The target is protein phosphatase 1 regulatory subunit 7 from Pseudovibrio denitrificans.

Target sequence: MQLNIVNFPFQNLEKIMELKLLERLQLSSRKLIDLNGIENLHNLVELDIANSPKLECLLKLDECKLLESVIFNSCKKISDLSALGALPKLKKAHFIDCGKIKSLEPLVNSNLLEEIIFTGDTIIEDGNISPLTSITQIKKAALAKRRHYTHTADEVIS

Starting minibinder sequence: MKLDGFPTKDTNFVAVNKKTGKEYDVRFDEEDTLYAIIDGKEIVLLPANTDEDYTEASGILLDGTQFVFKLLN

Backbone model:
């Protein structure tokens, strides 16, 4: 089952926790703050969240053990990627026009990653791209050009 | 009766249960949350695309019940 929900009117995902057959969820929300309730969506393979300026906390996302793709677009408050580091099947992570992400260190063991995009307004605050250099499966990478970054996108692909 | 995107508070429309064909009045609150009026009760109706191509503007209840929007004139 797949859904694209626009203008989601709640601060978390508890109201849709009974939609357990969801495999692909797209949503946008001016009100969403965290992902509480997502731990009930055990079949989730793709999560795509756009235009969600209050979304800050990604806790509970690590309970989605089948998750392969996470896409965030215009989610300015996301800063901590710790929940992504525990995802055993993660292949794609996009952060387009997001804000200041503190560190990529949570991704150091995300060994199945194939595609990484940190573009537009997205800034890796510590500039340390080295966690991605040990991931041999990366086939596609895009980074905004930032003087404090330790590596370029091309150096991550190889 | 095609919508140009999702309906707004200025759109004259009803919500139609996709399985039963029953029509229900709708209301937006002050925070732009959409409700269907079902048996005298306001039930949250999430604007959503449910088709394979994400092109049909429709609605879903929290329990998964699917609706379509019908323009009135």
């Amino acid at each position: 089952m797949q859904l694209n929900i626009v203008n989601f009117p709640f601060q978390n995902l508890e109201k849709i926790m009974e939609l357990k057959l969801l495999e692909r969820l797209q949503l946008s929300s001016r009100k969403l703050i965290d992902l509480n309730g997502i731990e009930n969506l055990h079949n989730l393979v793709e999560l795509d969240i756009a235009n969600s300026p209050k979304l800050e906390c990604l806790l509970k996302l690590d309970e989605c053990k089948l998750l392969e793709s996470v896409i965030f677009n215009s989610c300015k408050k996301i800063s901590d990627l710790s929940a992504l580091g525990a995802l055993p099947k993660l292949k794609k992570a996009h952060f387009i026009d997001c804000g200041k992400i503190k560190s990529l260190e949570p991704l150091v063991n995300s060994n199945l990653l194939e595609e990484i995009i940190f573009t537009g307004d997205t800034i890796i605050e510590d500039g340390n791209i080295s966690p991605l250099t040990s991931i041999t499966q990366i086939k596609k990478a895009a980074l905004a050009k930032r003087r404090h970054y330790t590596h370029t996108a091309d150096e991550v692909i190889s | 009766m095609k919508l140009d995107g999702f309906p707004t508070k200025d759109t004259n429309f009803v919500a139609v249960n996709k399985k039963t064909g029953k029509e229900y009045d709708v209301r937006f609150d002050e925070e732009d949350t959409l409700y269907a009026i079902i048996d005298g009760k306001e039930i949250v109706l999430l604007p959503a695309n449910t088709d394979e191509d994400y092109t049909e503007a429709s609605g879903i209840l929290l329990d998964g019940t699917q609706f379509v929007f019908k323009l009135l004139n």

All structures and binding effects here are model predictions, and experiments could show something different.

## Design 1: A48S and E52D

Introduce A48S and E52D and the prediction is a large decline in binding. In the starting binder, A48 rests against target I5, and E52 makes a backbone hydrogen bond to target Q2. The variant has no reliable pose. Serine may be too polar beside isoleucine, but the two effects cannot be separated. The starting design remains the current lead.

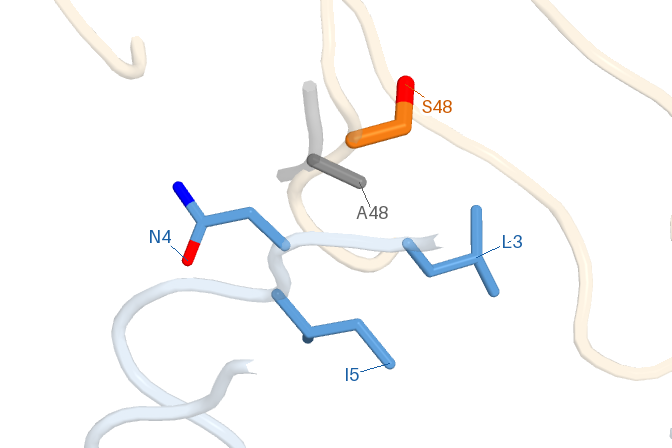
A48S near target L3, N4 and I5, with the variant laid onto the earlier pose (old side chain gray, new one orange, target residues blue). Here and below, any dashes link polar atoms that lie close in one sampled model; the description keeps to bonds found in a majority of the models.

## Design 2: V44T

Predicted binding deteriorates after V44T. Both side chains pack against target F10 from a binder strand. Threonine keeps valine's shape but swaps a methyl for a hydroxyl, probably a poorer partner for an aromatic ring. The mutation is dropped.

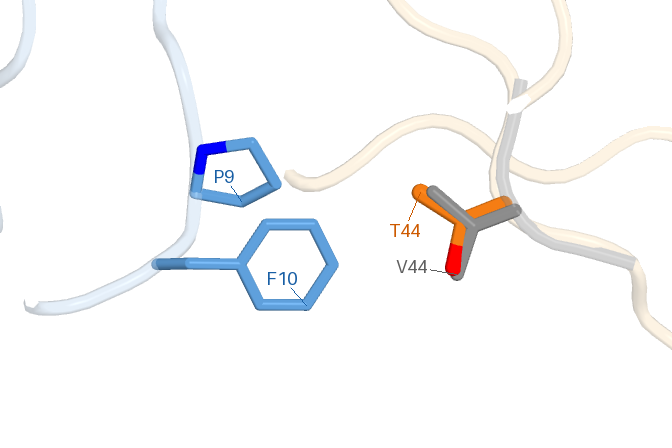
V44T beside target P9 and F10.

## Design 3: L62E

Within the binder, L62E sharply decreases predicted affinity. The original loop leucine lies against target K15. Glutamate could in principle pair with that lysine, yet no dependable complex emerges, suggesting that nonpolar contact matters more here. The lead keeps L62.

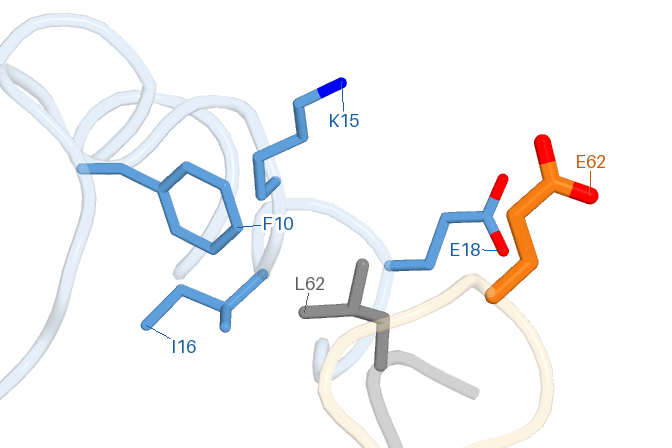
L62E overlaid on the earlier pose, with target F10, K15, I16 and E18.

## Design 4: L46V

For L46V, the computed consequence is a large loss in complex formation. The lead's L46 reaches from its strand to target I5, F8 and P9. The variant's placement is uncertain, but the shorter valine plausibly cannot span this hydrophobic patch. It is not kept.

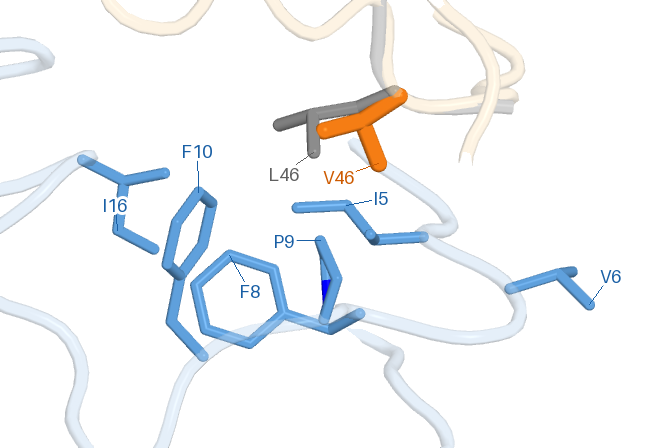
L46V with target I5, V6, F8, P9, F10 and I16.

## Design 5: L62R

Consider L62R. Relative to the current lead, predicted affinity is greatly lowered. Leucine's contact with target K15 gives way to an unresolved binding mode. Repulsion from the lysine is possible, but glutamate also fares badly, so losing a nonpolar side chain is the simpler inference. Leucine stays.

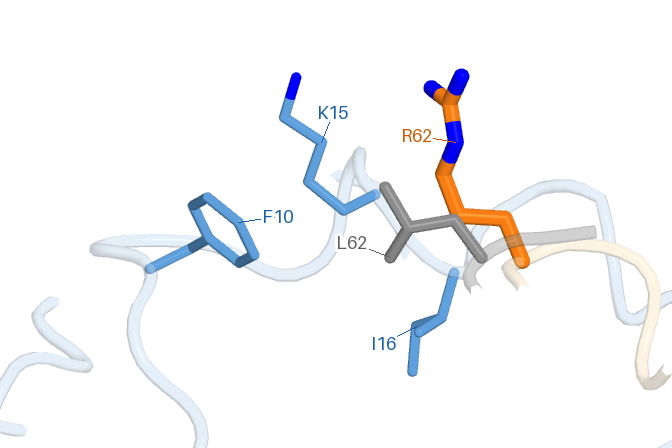
L62R near target F10, K15 and I16.

## Design 6: A48N

Introduce A48N and modelled binding declines. A larger, polar amide replaces the methyl that touches target I5, and the binder's position becomes uncertain. Like the serine design, this is consistent with a preference for a small nonpolar residue. The lead is unchanged.

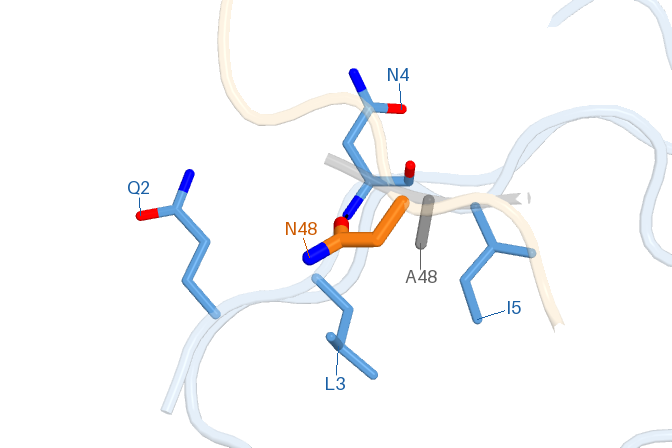
A48N alongside target Q2, L3, N4 and I5.

## Design 7: L46W and I60M

Predicted binding deteriorates severely after L46W and I60M. In the lead, L46 covers target I5, F8 and P9, while I60 meets target L3. The variant cannot be placed reliably. Tryptophan may crowd the patch, or flexible methionine may pack less well than isoleucine. Neither is carried forward.

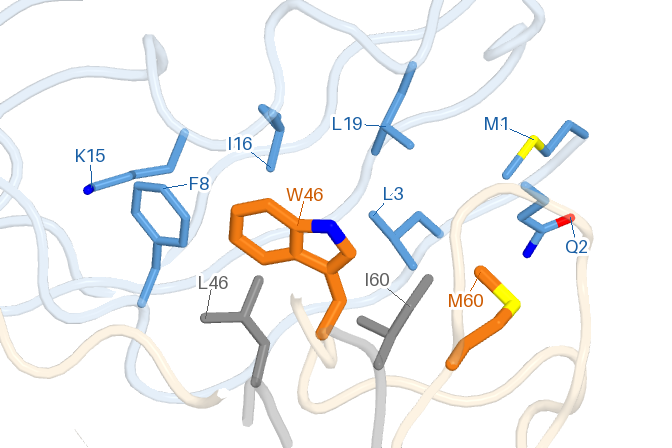
L46W and I60M with target M1, Q2, L3, F8, K15, I16 and L19.

## Design 8: E31N and L62M

Together, E31N and L62M decrease the binder's computed affinity. Binder E31 packs against target K31 and forms a salt bridge with it, whereas neutral N31 only grazes that lysine. Binder M62 keeps the target K15 contact and adds F10. The lost charge pair is a plausible cause, though it is not tested alone. Both mutations are dropped.

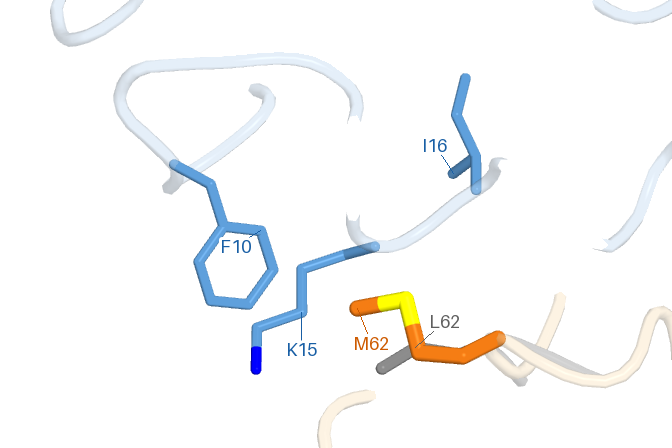
L62M beside target F10, K15 and I16.

## Design 9: F6Y

For F6Y, the prediction is a loss in binding. The binder's F6 sits in a loop against target V6. Tyrosine adds only a hydroxyl, which may be awkward in this nonpolar contact, although the modelled complex is too uncertain to show it. F6 stays.

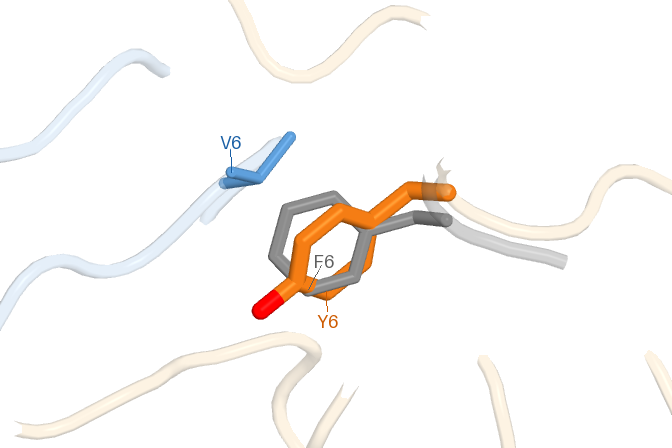
F6Y next to target V6.

## Design 10: N49D

Consider N49D: expected affinity is lowered relative to the current lead. Binder N49 pairs backbone to backbone with target N4 and makes a further hydrogen bond to it. Aspartate has a similar shape but brings a charge that may be costly to shield from water. No trustworthy pose is available to check this, and N49 is retained.

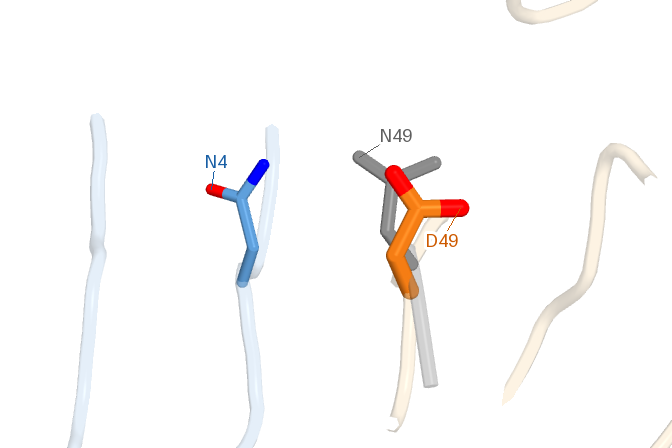
N49D next to target N4.

## Design 11: E31D and L62V

Introduce E31D and L62V and predicted binding improves. Binder D31 preserves both the packing and the salt bridge with target K31. Binder V62 touches target F10 and I16 as well as K15, so the smaller side chain may let its loop settle closer. Either mutation could be responsible, and both enter the new lead.

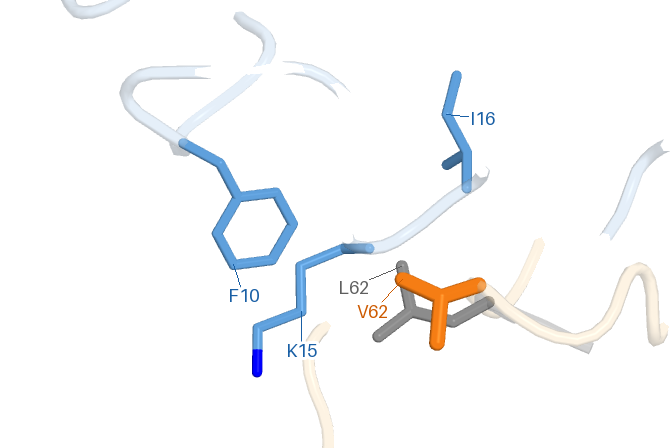
L62V among target F10, K15 and I16.

## Design 12: N49D and T50L

Modelled binding deteriorates greatly after N49D and T50L. Here D49 keeps both hydrogen bonds to target N4, so aspartate's drawback need not be broken bonds. Binder L50, like the threonine before it, only brushes target Q2 and L3. However, binder D51 and E52 lose their backbone hydrogen bonds to target Q2, and binder Y54 stops packing against it, suggesting that the loop shifts. Design 11 remains the lead.

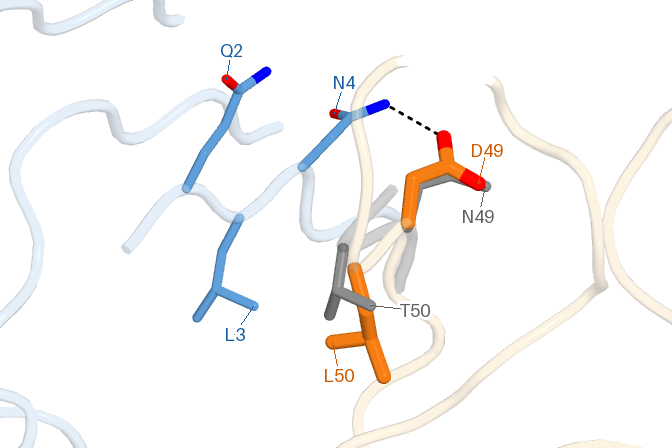
N49D and T50L with target Q2, L3 and N4.

## Design 13: L46R and P47L

Within the binder, L46R and P47L strongly decrease predicted affinity. In the lead, L46 covers target I5, F8 and P9, and P47 both packs against target V6 and hydrogen bonds to its backbone. The variant has no credible docked position. A charge on the hydrophobic patch is a likely liability, though P47L may contribute. Both are discarded.

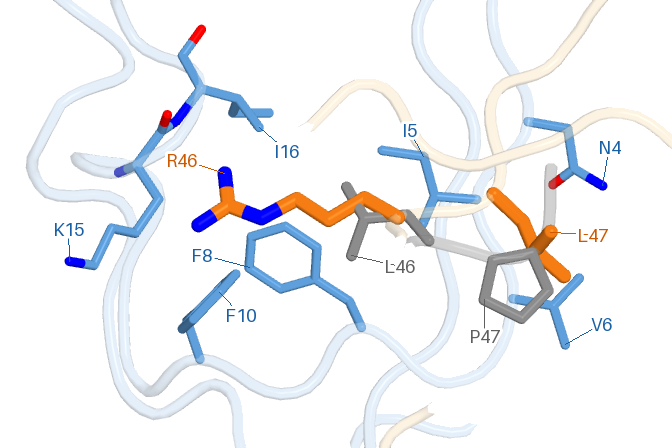
L46R and P47L laid onto the earlier pose, with target N4, I5, V6, F8, F10, K15 and I16.

## Design 14: F6H and A48P

For F6H with A48P, the computed result is a large loss in binding. The lead's F6 packs against target V6, while its A48 lightly touches target L3, N4 and I5. The new arrangement is unresolved. Histidine is more polar than phenylalanine, and proline could distort the strand that pairs with the target. Neither is kept.

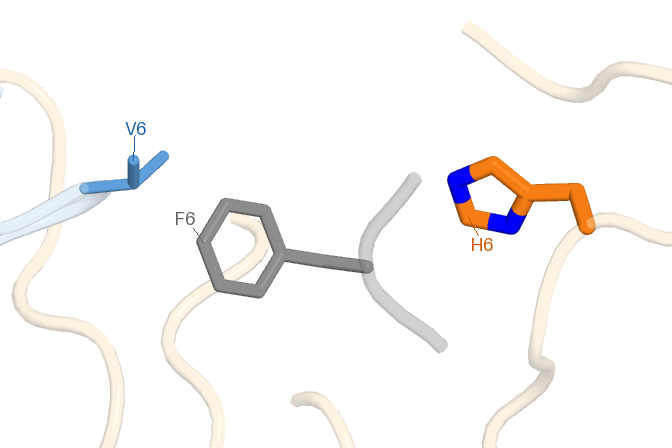
F6H near target V6, with the variant superimposed on the earlier pose.

## Design 15: V44L

Consider V44L. Predicted affinity falls far below that of the current lead. Leucine still meets target F10, but binder D31 stops packing against target K31, and binder D32 loses a backbone hydrogen bond to target N7. The extra bulk may displace the binder. Taken with V44T, this suggests that both size and nonpolar character matter, and valine stays.

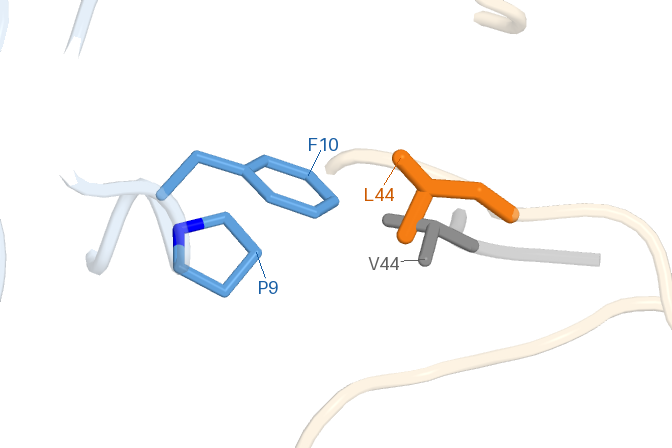
V44L beside target P9 and F10.

## Design 16: G5F

Introduce G5F and expected binding declines steeply. Neither residue at this binder loop position makes steady contact with the target. Even so, binder N49 loses a hydrogen bond to target N4, and binder D51 and E52 lose their backbone bonds to target Q2. The effect is presumably indirect, through the binder's own conformation. The lead is unchanged.

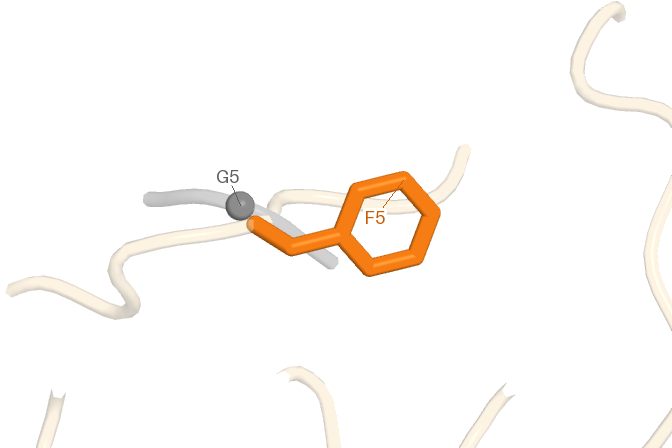
G5F, with no target residue close enough to be drawn.

## Design 17: G5F and P47M

Predicted binding improves after G5F and P47M together. Binder F5 still has no lasting target contact. Binder M47 keeps the backbone hydrogen bond to target V6 but gives up proline's packing against it, so the contacts do not explain the gain. Since G5F alone does badly, P47M makes the difference in this background, perhaps by freeing the strand from proline's constraint. P47M is not tested by itself, and both mutations enter the new lead.

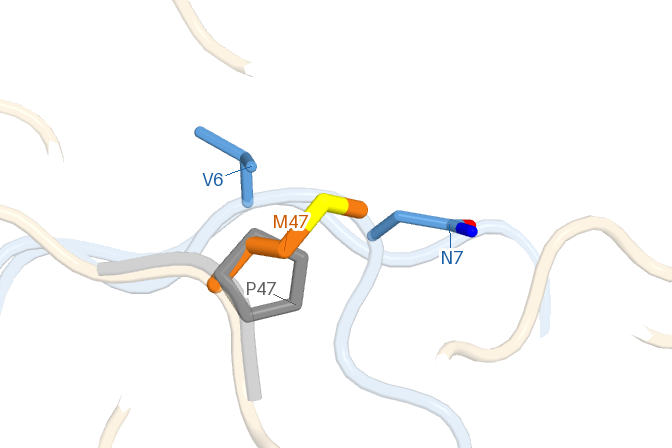
P47M near target V6 and N7.

## Design 18: L71I

Within the binder, L71I increases computed affinity. Neither side chain steadily touches the target from this strand. Elsewhere, binder D31 gains a backbone hydrogen bond to target N7, while binder L46 loses contact with target F8. Isoleucine generally suits strands and may subtly adjust the fold. This design becomes the current lead.

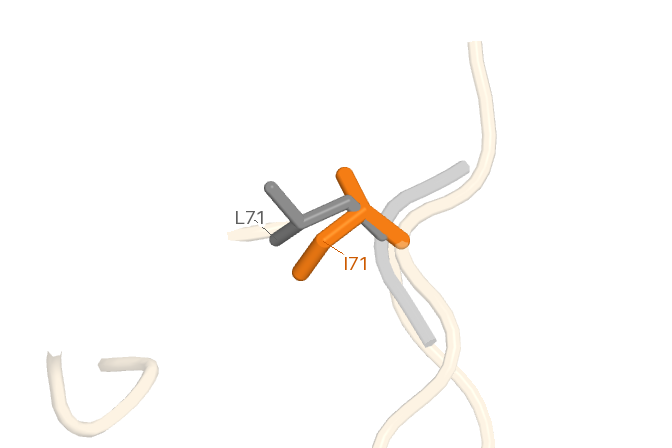
L71I, with no target residue near enough to be shown.

## Design 19: F6N and D51S

For F6N with D51S, the prediction is a large loss in binding. Binder N6 still touches target V6, but S51 loses aspartate's backbone hydrogen bond to target Q2. Binder N49 also loses a hydrogen bond to target N4, and binder Y54 leaves target L3 and Q26. New packing of binder L46 on target F8 and binder M47 on target V6 apparently does not compensate. The two mutations cannot be judged separately, and both are dropped.

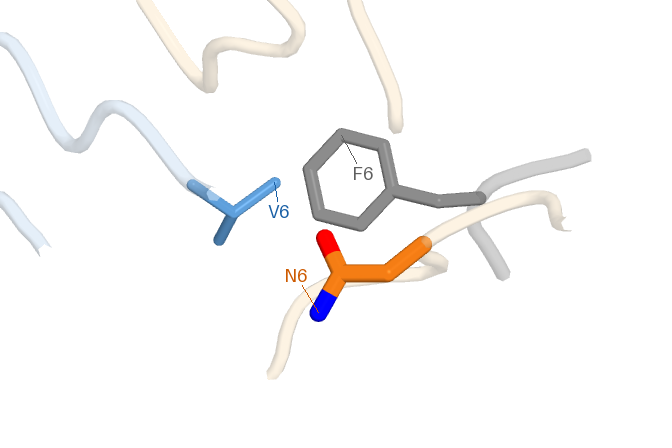
F6N next to target V6.

## Best design and interface preferences

Design 18 is the best overall, carrying G5F, E31D, P47M, L62V and L71I. Its predicted binding is far better than that of the starting design, and its interface is modelled with confidence.

Final sequence: MKLDFFPTKDTNFVAVNKKTGKEYDVRFDEDDTLYAIIDGKEIVLLMANTDEDYTEASGILVDGTQFVFKILN

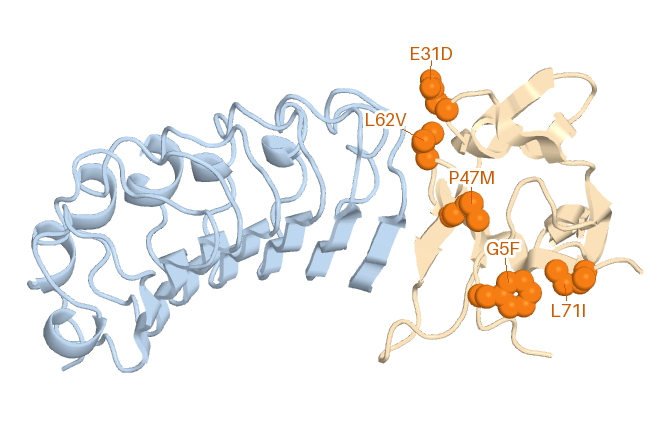
The whole final complex, with the target pale blue, the binder pale orange and side chains that differ from the start as orange spheres.

The predictions favor a binder strand paired with the target's N-terminal strand, through backbone hydrogen bonds from binder M47 to target V6 and from binder N49 to target N4. Neutral asparagine is preferred to aspartate at 49. The following binder loop holds target Q2 through D51 and E52, while binder Y54 covers target Q2, L3, N4 and Q26. Binder T50 and I60 rest against target L3.

Around this pairing, the predictions favor closely sized nonpolar side chains on the binder: phenylalanine at 6 against target V6, valine at 44 against target F10, leucine at 46 against target I5 and P9, and alanine at 48 against target I5. Binder position 62 does best in designs with valine, facing target F10 and K15. An acidic residue at binder position 31 supplies the salt bridge to target K31, supported by backbone hydrogen bonds from binder D31 to target N7 and R30 and from binder D32 to target N7.

The predictions argue against either charge at binder position 62, polar replacements at 6, 44 and 48, and changes of size at 44 and 46. Away from the interface, they favor isoleucine at 71, and phenylalanine at 5 only in the company of methionine at 47.